# Redesigning a minibinder for an Algoriphagus nucleotidyltransferase

The target is a putative nucleotidyltransferase from Algoriphagus.

Target sequence: MIRFGLTDKVIKSLNRVFQLHPNVERVIIYGSRAKGNFLPNSDIDLVIQGENVNFSELLEIENELDELLLPYQIDLSLFHFLSSSKDLLGHIERVGKTFFKKNSLKIEA

Starting binder: MTEREKREAEIEKEFLKAIRDYFEKNPEKVPDDYVLLKVARKAARKYNPLDRAFLRKVFLVELEILKAKAKAAQ

Here is the predicted structure of the unmutated complex.
């Protein structure tokens, strides 16, 4: 199964990392992979929602994603850091899709 | 000083210089959390995962210094 130009194995690997961080409430994918106009080497653009996720935890998550050694660049941001980025917030509202949700038993295909 | 420690000192110097150079070339940019994250990620992109993990620790410490400098300049 392919979602966002990513295999189910890749998506599960990323989500296993997010599952290890209880403060992460939701992760939204945006950008070309959410719009469907991605290239094979397009970044994976993700934004984390979780009021208690701070910079230190964001960077820990980035380290853990790096350790997966996936052939993708992952652009990971915190939703509450984006208050001054109105264009990006608008884009996320228009095209963003749930990539991970805390306590979800069902992974969107 | 171990070989790993020598490597860390070298890449820390390179990393911090790259961040400073960005803001010297873009003095209109306010170094808020989002801008700092994007600049630091770009500066660290060329390094391997072990080096990036170290540089993320460097960035976390440096973040407070950079925010304090921006606040003092207001």
């Amino acid at each position: 199964m392919i979602r966002f130009g990513l295999t189910d194995k890749v998506i599960k690997s990323l989500n296993r990392v997010f599952q290890l961080h209880p403060n992460v409430e939701r992760v939204i994918i945006y950008g070309s992979r959410a719009k469907g106009n991605f290239l094979p080497n397009s970044d994976i653009d993700l934004v984390i929602q979780g009021e208690n996720v701070n910079f230190s935890e964001l960077l820990e998550i980035e380290n853990e994603l790096d350790e997966l050694l996936l052939p993708y660049q992952i652009d990971l941001s915190l939703f509450h850091f984006l208050s001054s980025s109105k264009d990006l917030l608008g884009h996320i509202e228009r095209v963003g899709k749930t990539f991970f949700k805390k306590n979800s038993l069902k992974i969107e295909a | 000083m171990t070989e790993r420690e020598k490597r860390e000192a070298e890449i820390e110097k390179e990393f911090l210089k790259a961040i400073r150079d960005y803001f010297e070339k873009n003095p209109e940019k306010v170094p808020d959390d989002y801008v700092l994250l994007k600049v630091a990620r770009k500066a660290a992109r060329k390094y391997n995962p072990l080096d990036r993990a170290f540089l993320r620790k460097v960035f976390l410490v440096e973040l407070e210094i950079l925010k304090a400098k921006a606040k003092a300049a207001q």

Every structure and effect on binding here comes from computation, so each is an informed guess and not a measurement.

## 1. Arg56 to Leu

Problem: Would you keep or drop a change from Arg56 to Leu, in the starting binder's third helix?

Solution: Drop it; predicted binding suffers badly. Arg56 lies against the target's Leu59 and Glu62, forms salt bridges with Glu62 and Asp66, and hydrogen-bonds to Asn63. Leucine can supply only the nonpolar part of that, which probably explains why the variant cannot be placed reliably on the target.

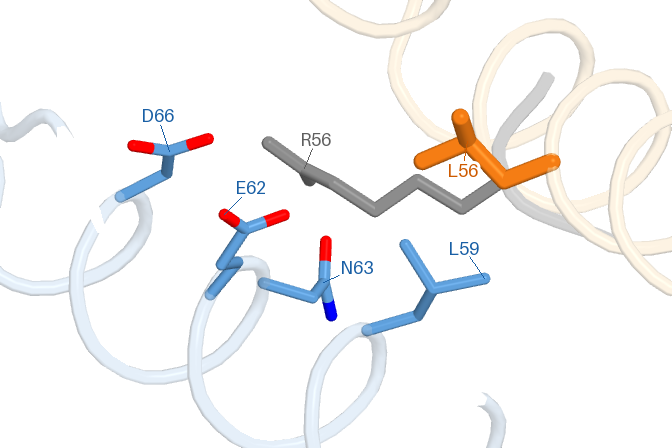
Arg56 to Leu near target Leu59, Glu62, Asn63 and Asp66, with the old side chain gray, the new one orange and the target's residues blue. Dashes in these pictures mark polar contacts in a single prediction; some don't hold up in repeat predictions, and the text doesn't count them.

## 2. Asp33 to Glu

Problem: True or false: with Asp33 to Glu in its second helix, the binder is predicted to bind less well than the current lead.

Solution: False; it is expected to bind about as well. Both acids rest against the target's Phe55 and Phe81, so the extra carbon seems to add little. The binder's Arg41 stops leaning on target Asp75, at no evident cost. The starting design stays the lead.

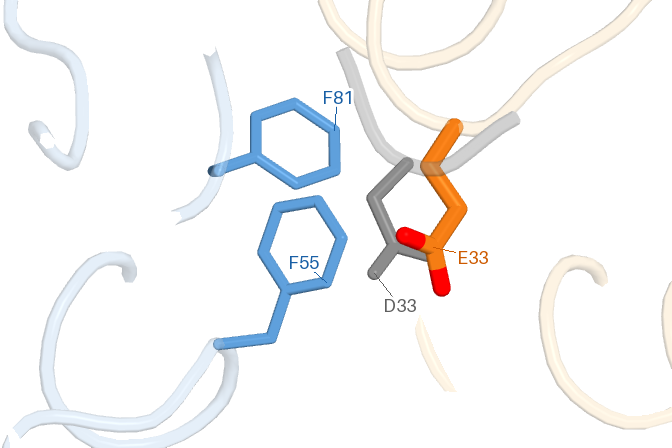
Asp33 to Glu beside target Phe55 and Phe81.

## 3. Tyr34 to Ser and Arg52 to Leu

Problem: Briefly, what do Tyr34 to Ser and Arg52 to Leu together do to predicted binding?

Solution: They impair it, and both are dropped. Tyr34, in the second helix, covers the target's Leu82 and Leu88, while Arg52, in the third, forms a salt bridge with its Asp66. Serine lacks the ring and leucine lacks the charge. The modelled complex becomes uncertain, and either loss could be responsible.

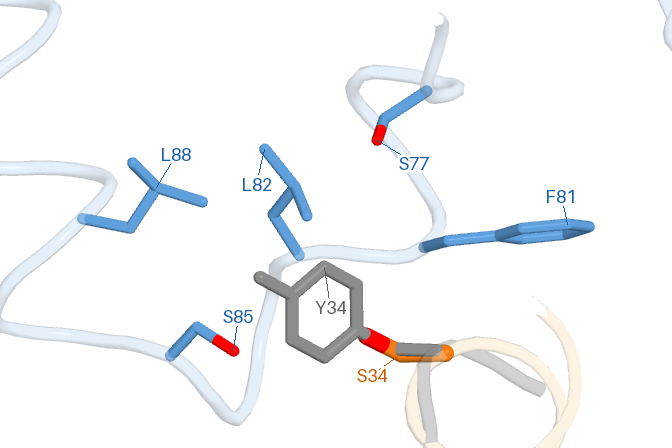
Tyr34 to Ser, overlaid on the earlier design's pose, near target Phe81, Leu82 and Leu88.

## 4. Arg41 to Val

Problem: Classify predicted binding after Arg41 to Val, in the second helix, as increased, decreased or unchanged.

Solution: Decreased, so arginine stays. Arg41 forms salt bridges with the target's Glu62 and Asp75 and hydrogen-bonds to the backbone of its Leu76. Valine gives no dependable binding position, plausibly because a short, nonpolar side chain leaves those polar groups without a partner.

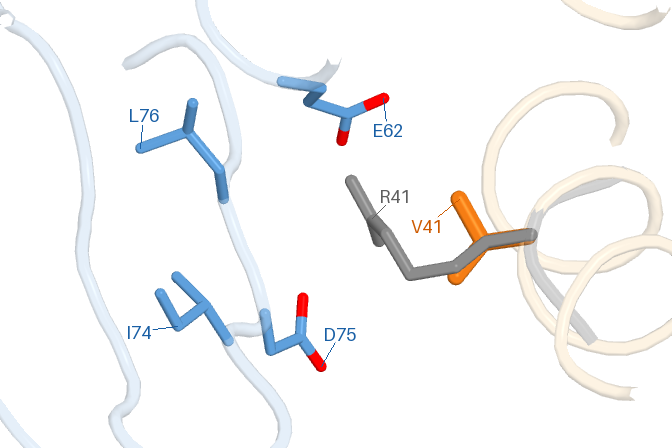
Arg41 to Val, overlaid on the earlier design's pose, near target Glu62, Asp75 and Leu76.

## 5. Asp33 to Glu and Tyr34 to Leu

Problem: Would you keep or drop the pair Asp33 to Glu and Tyr34 to Leu?

Solution: Drop it; computed binding suffers, and the binder's placement is unclear. Glu33 alone was harmless in design 2, which points to position 34. Leucine is hydrophobic, but it may not replace tyrosine's broad, flat ring against the target's Leu82 and Leu88.

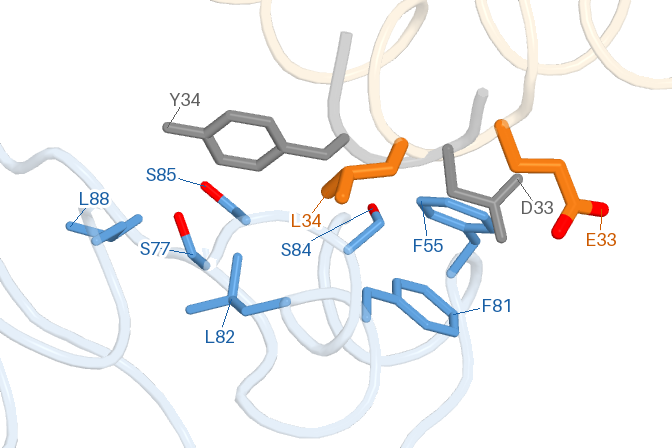
Tyr34 to Leu and Asp33 to Glu near target Phe55, Phe81, Leu82 and Leu88.

## 6. Ala40 to Met

Problem: True or false: Ala40 to Met, in the second helix, leaves predicted binding weaker than the current lead's.

Solution: False; it is predicted to bind far better, and this becomes the current lead. Ala40 has no lasting contact with the target, whereas methionine reaches the target's Leu59. The binder's Leu36 also meets target Phe55, and its Leu37 adds target Ser77 and Phe81. The long, flexible side chain probably fills a gap and helps seat the whole helix.

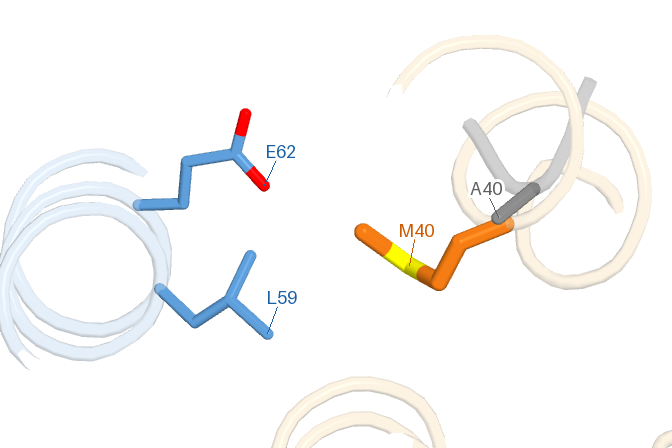
Ala40 to Met beside target Leu59 and Glu62.

## 7. Leu63 to Lys

Problem: In brief, how does Leu63 to Lys, in the third helix, affect modelled binding?

Solution: It impairs it, and the lead keeps leucine. Both side chains touch the target's Phe55, so the contacts do not explain the drop. Lysine's slender, charged side chain may simply be a poorer cover for an aromatic ring.

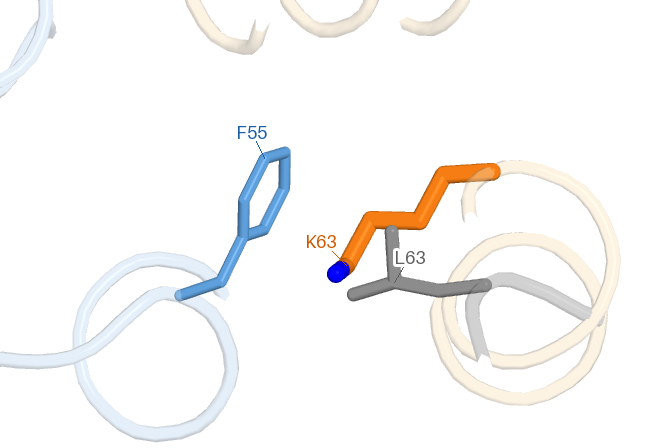
Leu63 to Lys beside target Phe55.

## 8. Phe59 to Met

Problem: Is predicted binding increased, decreased or unchanged by Phe59 to Met, in the binder's third helix?

Solution: Greatly decreased, so the change is discarded. Phenylalanine sits against the target's Phe55, but methionine touches its Leu59 instead. In the binder, Leu36 and Leu37 also lose target Phe55, and Leu37 loses target Leu58, though Arg56 settles against target Asn63. The ring appears to hold a whole hydrophobic cluster together.

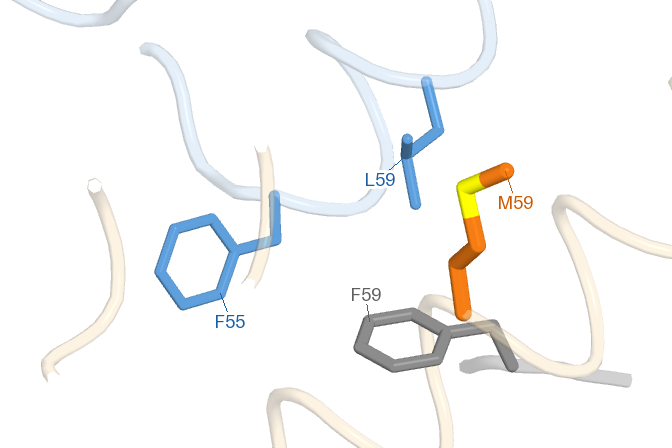
Phe59 to Met near target Phe55 and Leu59.

## 9. Asp33 to Ala and Leu60 to Tyr

Problem: Keep or drop Asp33 to Ala combined with Leu60 to Tyr?

Solution: Drop it; expected binding suffers heavily. Ala33 keeps the target's Phe81 but loses its Phe55. In the third helix, Tyr60 retains leucine's contacts with target Phe55 and Leu59 but not Ser56. The binder's Leu36 also slips off Phe55. Thinner coverage of that ring may be the cause, though the two changes cannot be separated.

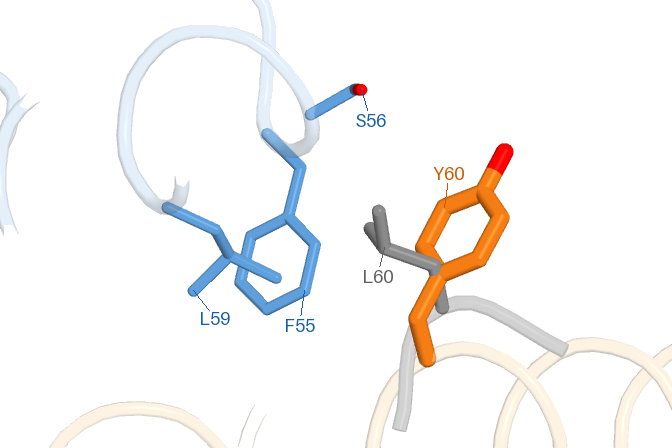
Leu60 to Tyr near target Phe55, Ser56 and Leu59.

## 10. Ala18 to Lys

Problem: True or false: with Ala18 to Lys in the first helix, predicted binding falls below the current lead's.

Solution: False; it is predicted to be about the same. Neither residue makes a lasting contact with the target, so the added charge presumably has nothing there to act on. The lead keeps alanine.

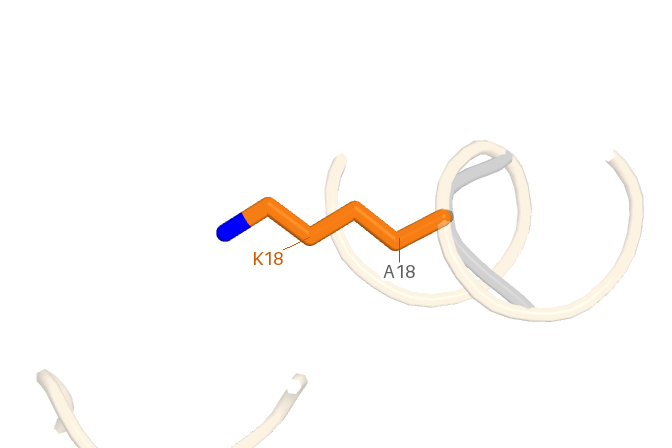
Ala18 to Lys, with no target residue close enough to be drawn.

## 11. Asp33 to Phe and Arg56 to Lys

Problem: Briefly: Asp33 to Phe plus Arg56 to Lys, and predicted binding?

Solution: The pair impairs it severely and is dropped, with no trustworthy arrangement of the complex. Lysine keeps the charge but lacks arginine's branched tip, which engages the target's Glu62, Asn63 and Asp66. Phe33 might also crowd the target's Phe55 and Phe81, so lysine cannot take the blame alone.

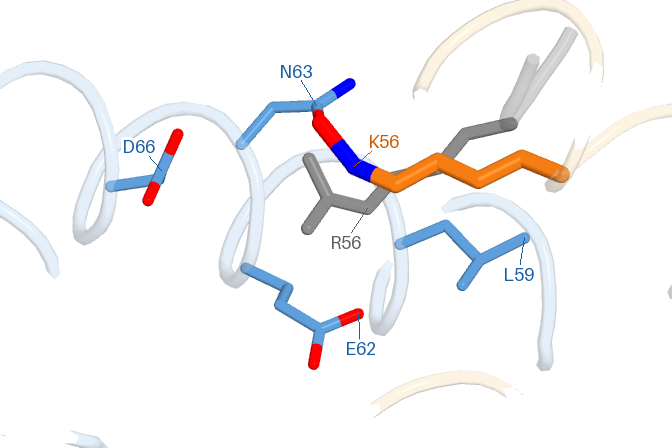
Arg56 to Lys near target Leu59, Glu62, Asn63 and Asp66.

## 12. Leu37 to Asp and Arg56 to Pro

Problem: Classify the computed effect of Leu37 to Asp with Arg56 to Pro: is binding increased, decreased or unchanged?

Solution: Sharply decreased, and neither change is kept. Leu37, in the second helix, nestles among the target's Phe55, Leu58, Ser77 and Phe81, a mostly oily site ill suited to a charge. Proline removes Arg56's salt bridges and tends to break helices. Either could explain why the binder finds no convincing position.

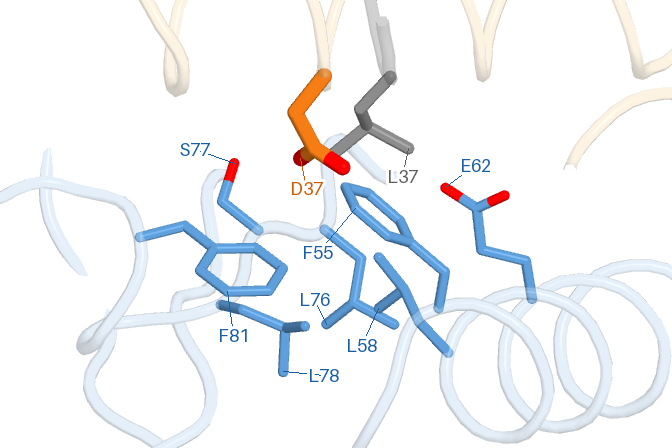
Leu37 to Asp among target Phe55, Leu58, Ser77 and Phe81.

## 13. Ala53 to Gly

Problem: Would you keep Ala53 to Gly, in the third helix, or drop it?

Solution: Drop it; modelled binding suffers. Both residues only graze the target's Asn63, so the contacts offer no explanation. Glycine is more flexible and may loosen the helix that presents the binder's Arg52 and Arg56.

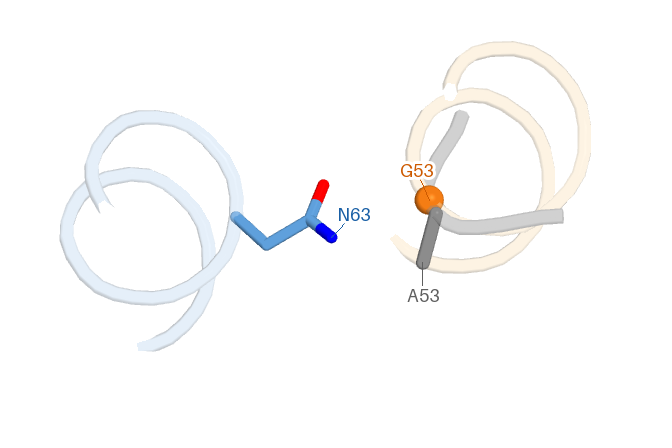
Ala53 to Gly beside target Asn63.

## 14. Arg41 to Gln and Leu63 to Lys

Problem: True or false: with Arg41 to Gln and Leu63 to Lys, the binder is expected to bind less well than the current lead.

Solution: False; it is expected to bind better, and both changes join Met40 in the new lead. Gln41 gives up the salt bridges to the target's Glu62 and Asp75, but hydrogen-bonds to Glu62 and keeps the bond to the Leu76 backbone. Lys63 still touches target Phe55. The binder's Lys38 gains a hydrogen bond to target Ser77, and its Pro49 meets target Asp66.

Lys63 alone was a setback in design 7, which differs from this one only at position 41, so the gain traces to glutamine. It may fit more easily than arginine while keeping the hydrogen bonding that valine cannot offer.

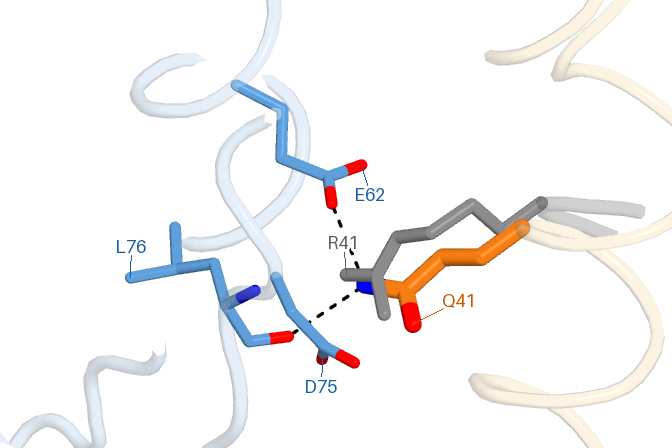
Arg41 to Gln near target Glu62, Asp75 and Leu76.

## 15. Leu36 to Lys and Arg56 to Ala

Problem: In short, what happens to predicted binding with Leu36 to Lys and Arg56 to Ala?

Solution: It is badly impaired, and the pair is dropped. Lysine brings a charge to where Leu36 touches the target's Phe55, and alanine cannot pair with its Glu62, Asn63 or Asp66. The placement becomes unreliable, as with every earlier replacement of Arg56, though Lys36 may contribute.

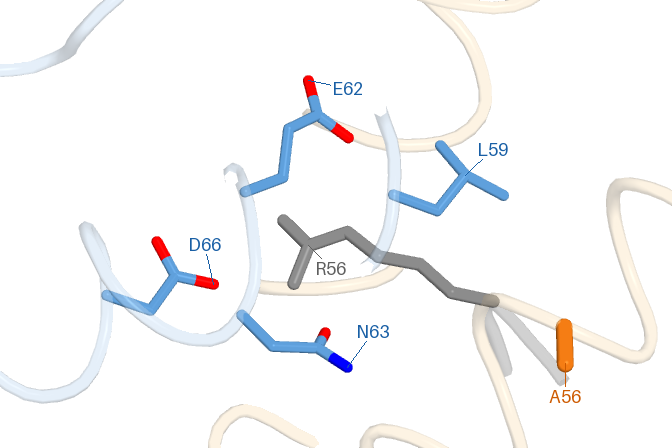
Arg56 to Ala, overlaid on the earlier design's pose, near target Leu59, Glu62, Asn63 and Asp66.

## 16. Tyr34 to Leu and Gln41 to Arg

Problem: Do Tyr34 to Leu and Gln41 to Arg leave expected binding increased, decreased or unchanged?

Solution: Much decreased, so the lead stands. Tyr34 now spans the target's Phe81, Leu82 and Leu88, and restoring arginine undoes the helpful change at position 41. The binder can no longer be placed with confidence. Design 7 differs only in having Tyr34 and does hold its position, which again implicates the missing ring.

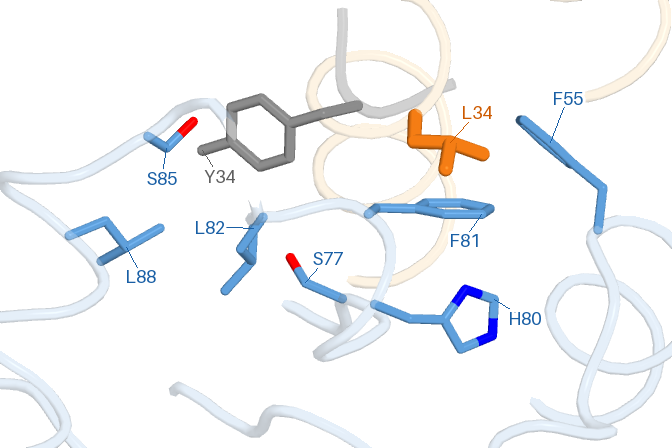
Tyr34 to Leu, overlaid on the earlier design's pose, near target Phe81, Leu82 and Leu88.

## 17. Asp33 to Glu and Leu36 to Val

Problem: Would you keep or drop Asp33 to Glu together with Leu36 to Val?

Solution: Drop it; predicted binding suffers. Glu33 touches the target's Phe81 but loses its Phe55, and the shorter Val36 no longer reaches Phe55 either. A hydrogen bond from the binder's Asp32 to target Ser84 does not compensate. Valine is the likelier cause, although Glu33 was tested alone only in the starting design.

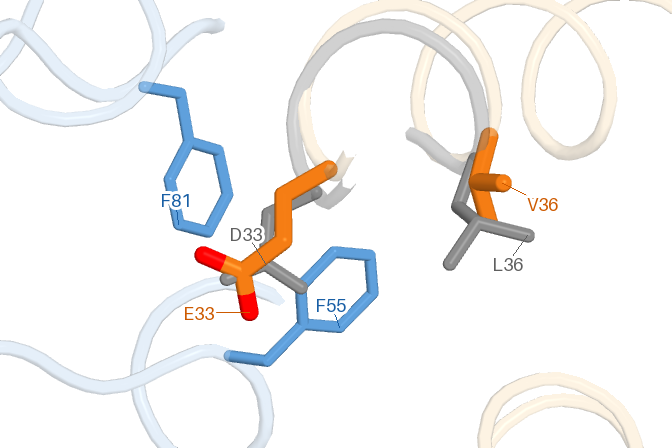
Asp33 to Glu and Leu36 to Val near target Phe55 and Phe81.

## What this target wants from a binder

The best design overall is design 14, which carries Ala40 to Met, Arg41 to Gln and Leu63 to Lys. It is predicted to bind far better than the start, with a confidently modelled interface.

Final binder: MTEREKREAEIEKEFLKAIRDYFEKNPEKVPDDYVLLKVMQKAARKYNPLDRAFLRKVFLVEKEILKAKAKAAQ

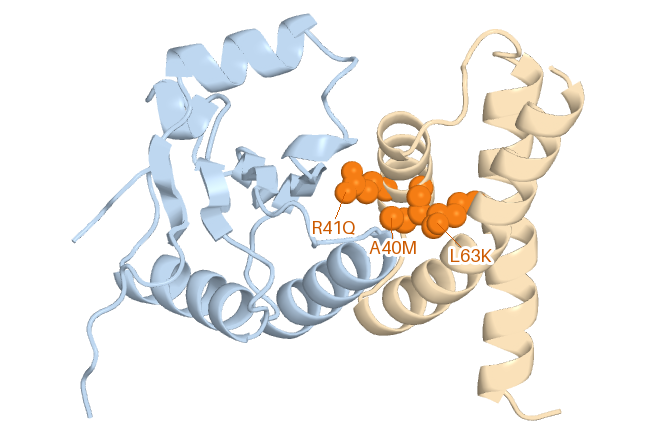
The final complex, with the target pale blue, the binder pale orange and the side chains that differ from the start as orange spheres.

The predictions favor close hydrophobic coverage of the target's Phe55 and its neighbors, using an aromatic ring at binder position 59 and leucines at 36, 37 and 60. They also favor the binder's Tyr34 over target Phe81, Leu82 and Leu88. Methionine at binder position 40 brings a large predicted gain, although its contact with target Leu59 is not a steady feature of the final model.

On the polar side, the predictions favor the binder's Arg56 facing target Glu62, Asn63 and Asp66, with the salt bridges from binder Arg52 to Asp66 and binder Lys38 to target Asp75 retained. At binder position 41 they prefer glutamine, a neutral hydrogen-bonding partner for target Glu62 and the Leu76 backbone. Binder position 33 accepts Asp or, at least in the starting design, Glu, and Lys63 is carried along with no demonstrated benefit of its own.

The changes to avoid, by these predictions, are replacing the binder's Arg56, removing its rings at 34 or 59, putting valine at 41 or glycine at 53, and probably shortening or charging the leucines that surround the target's Phe55.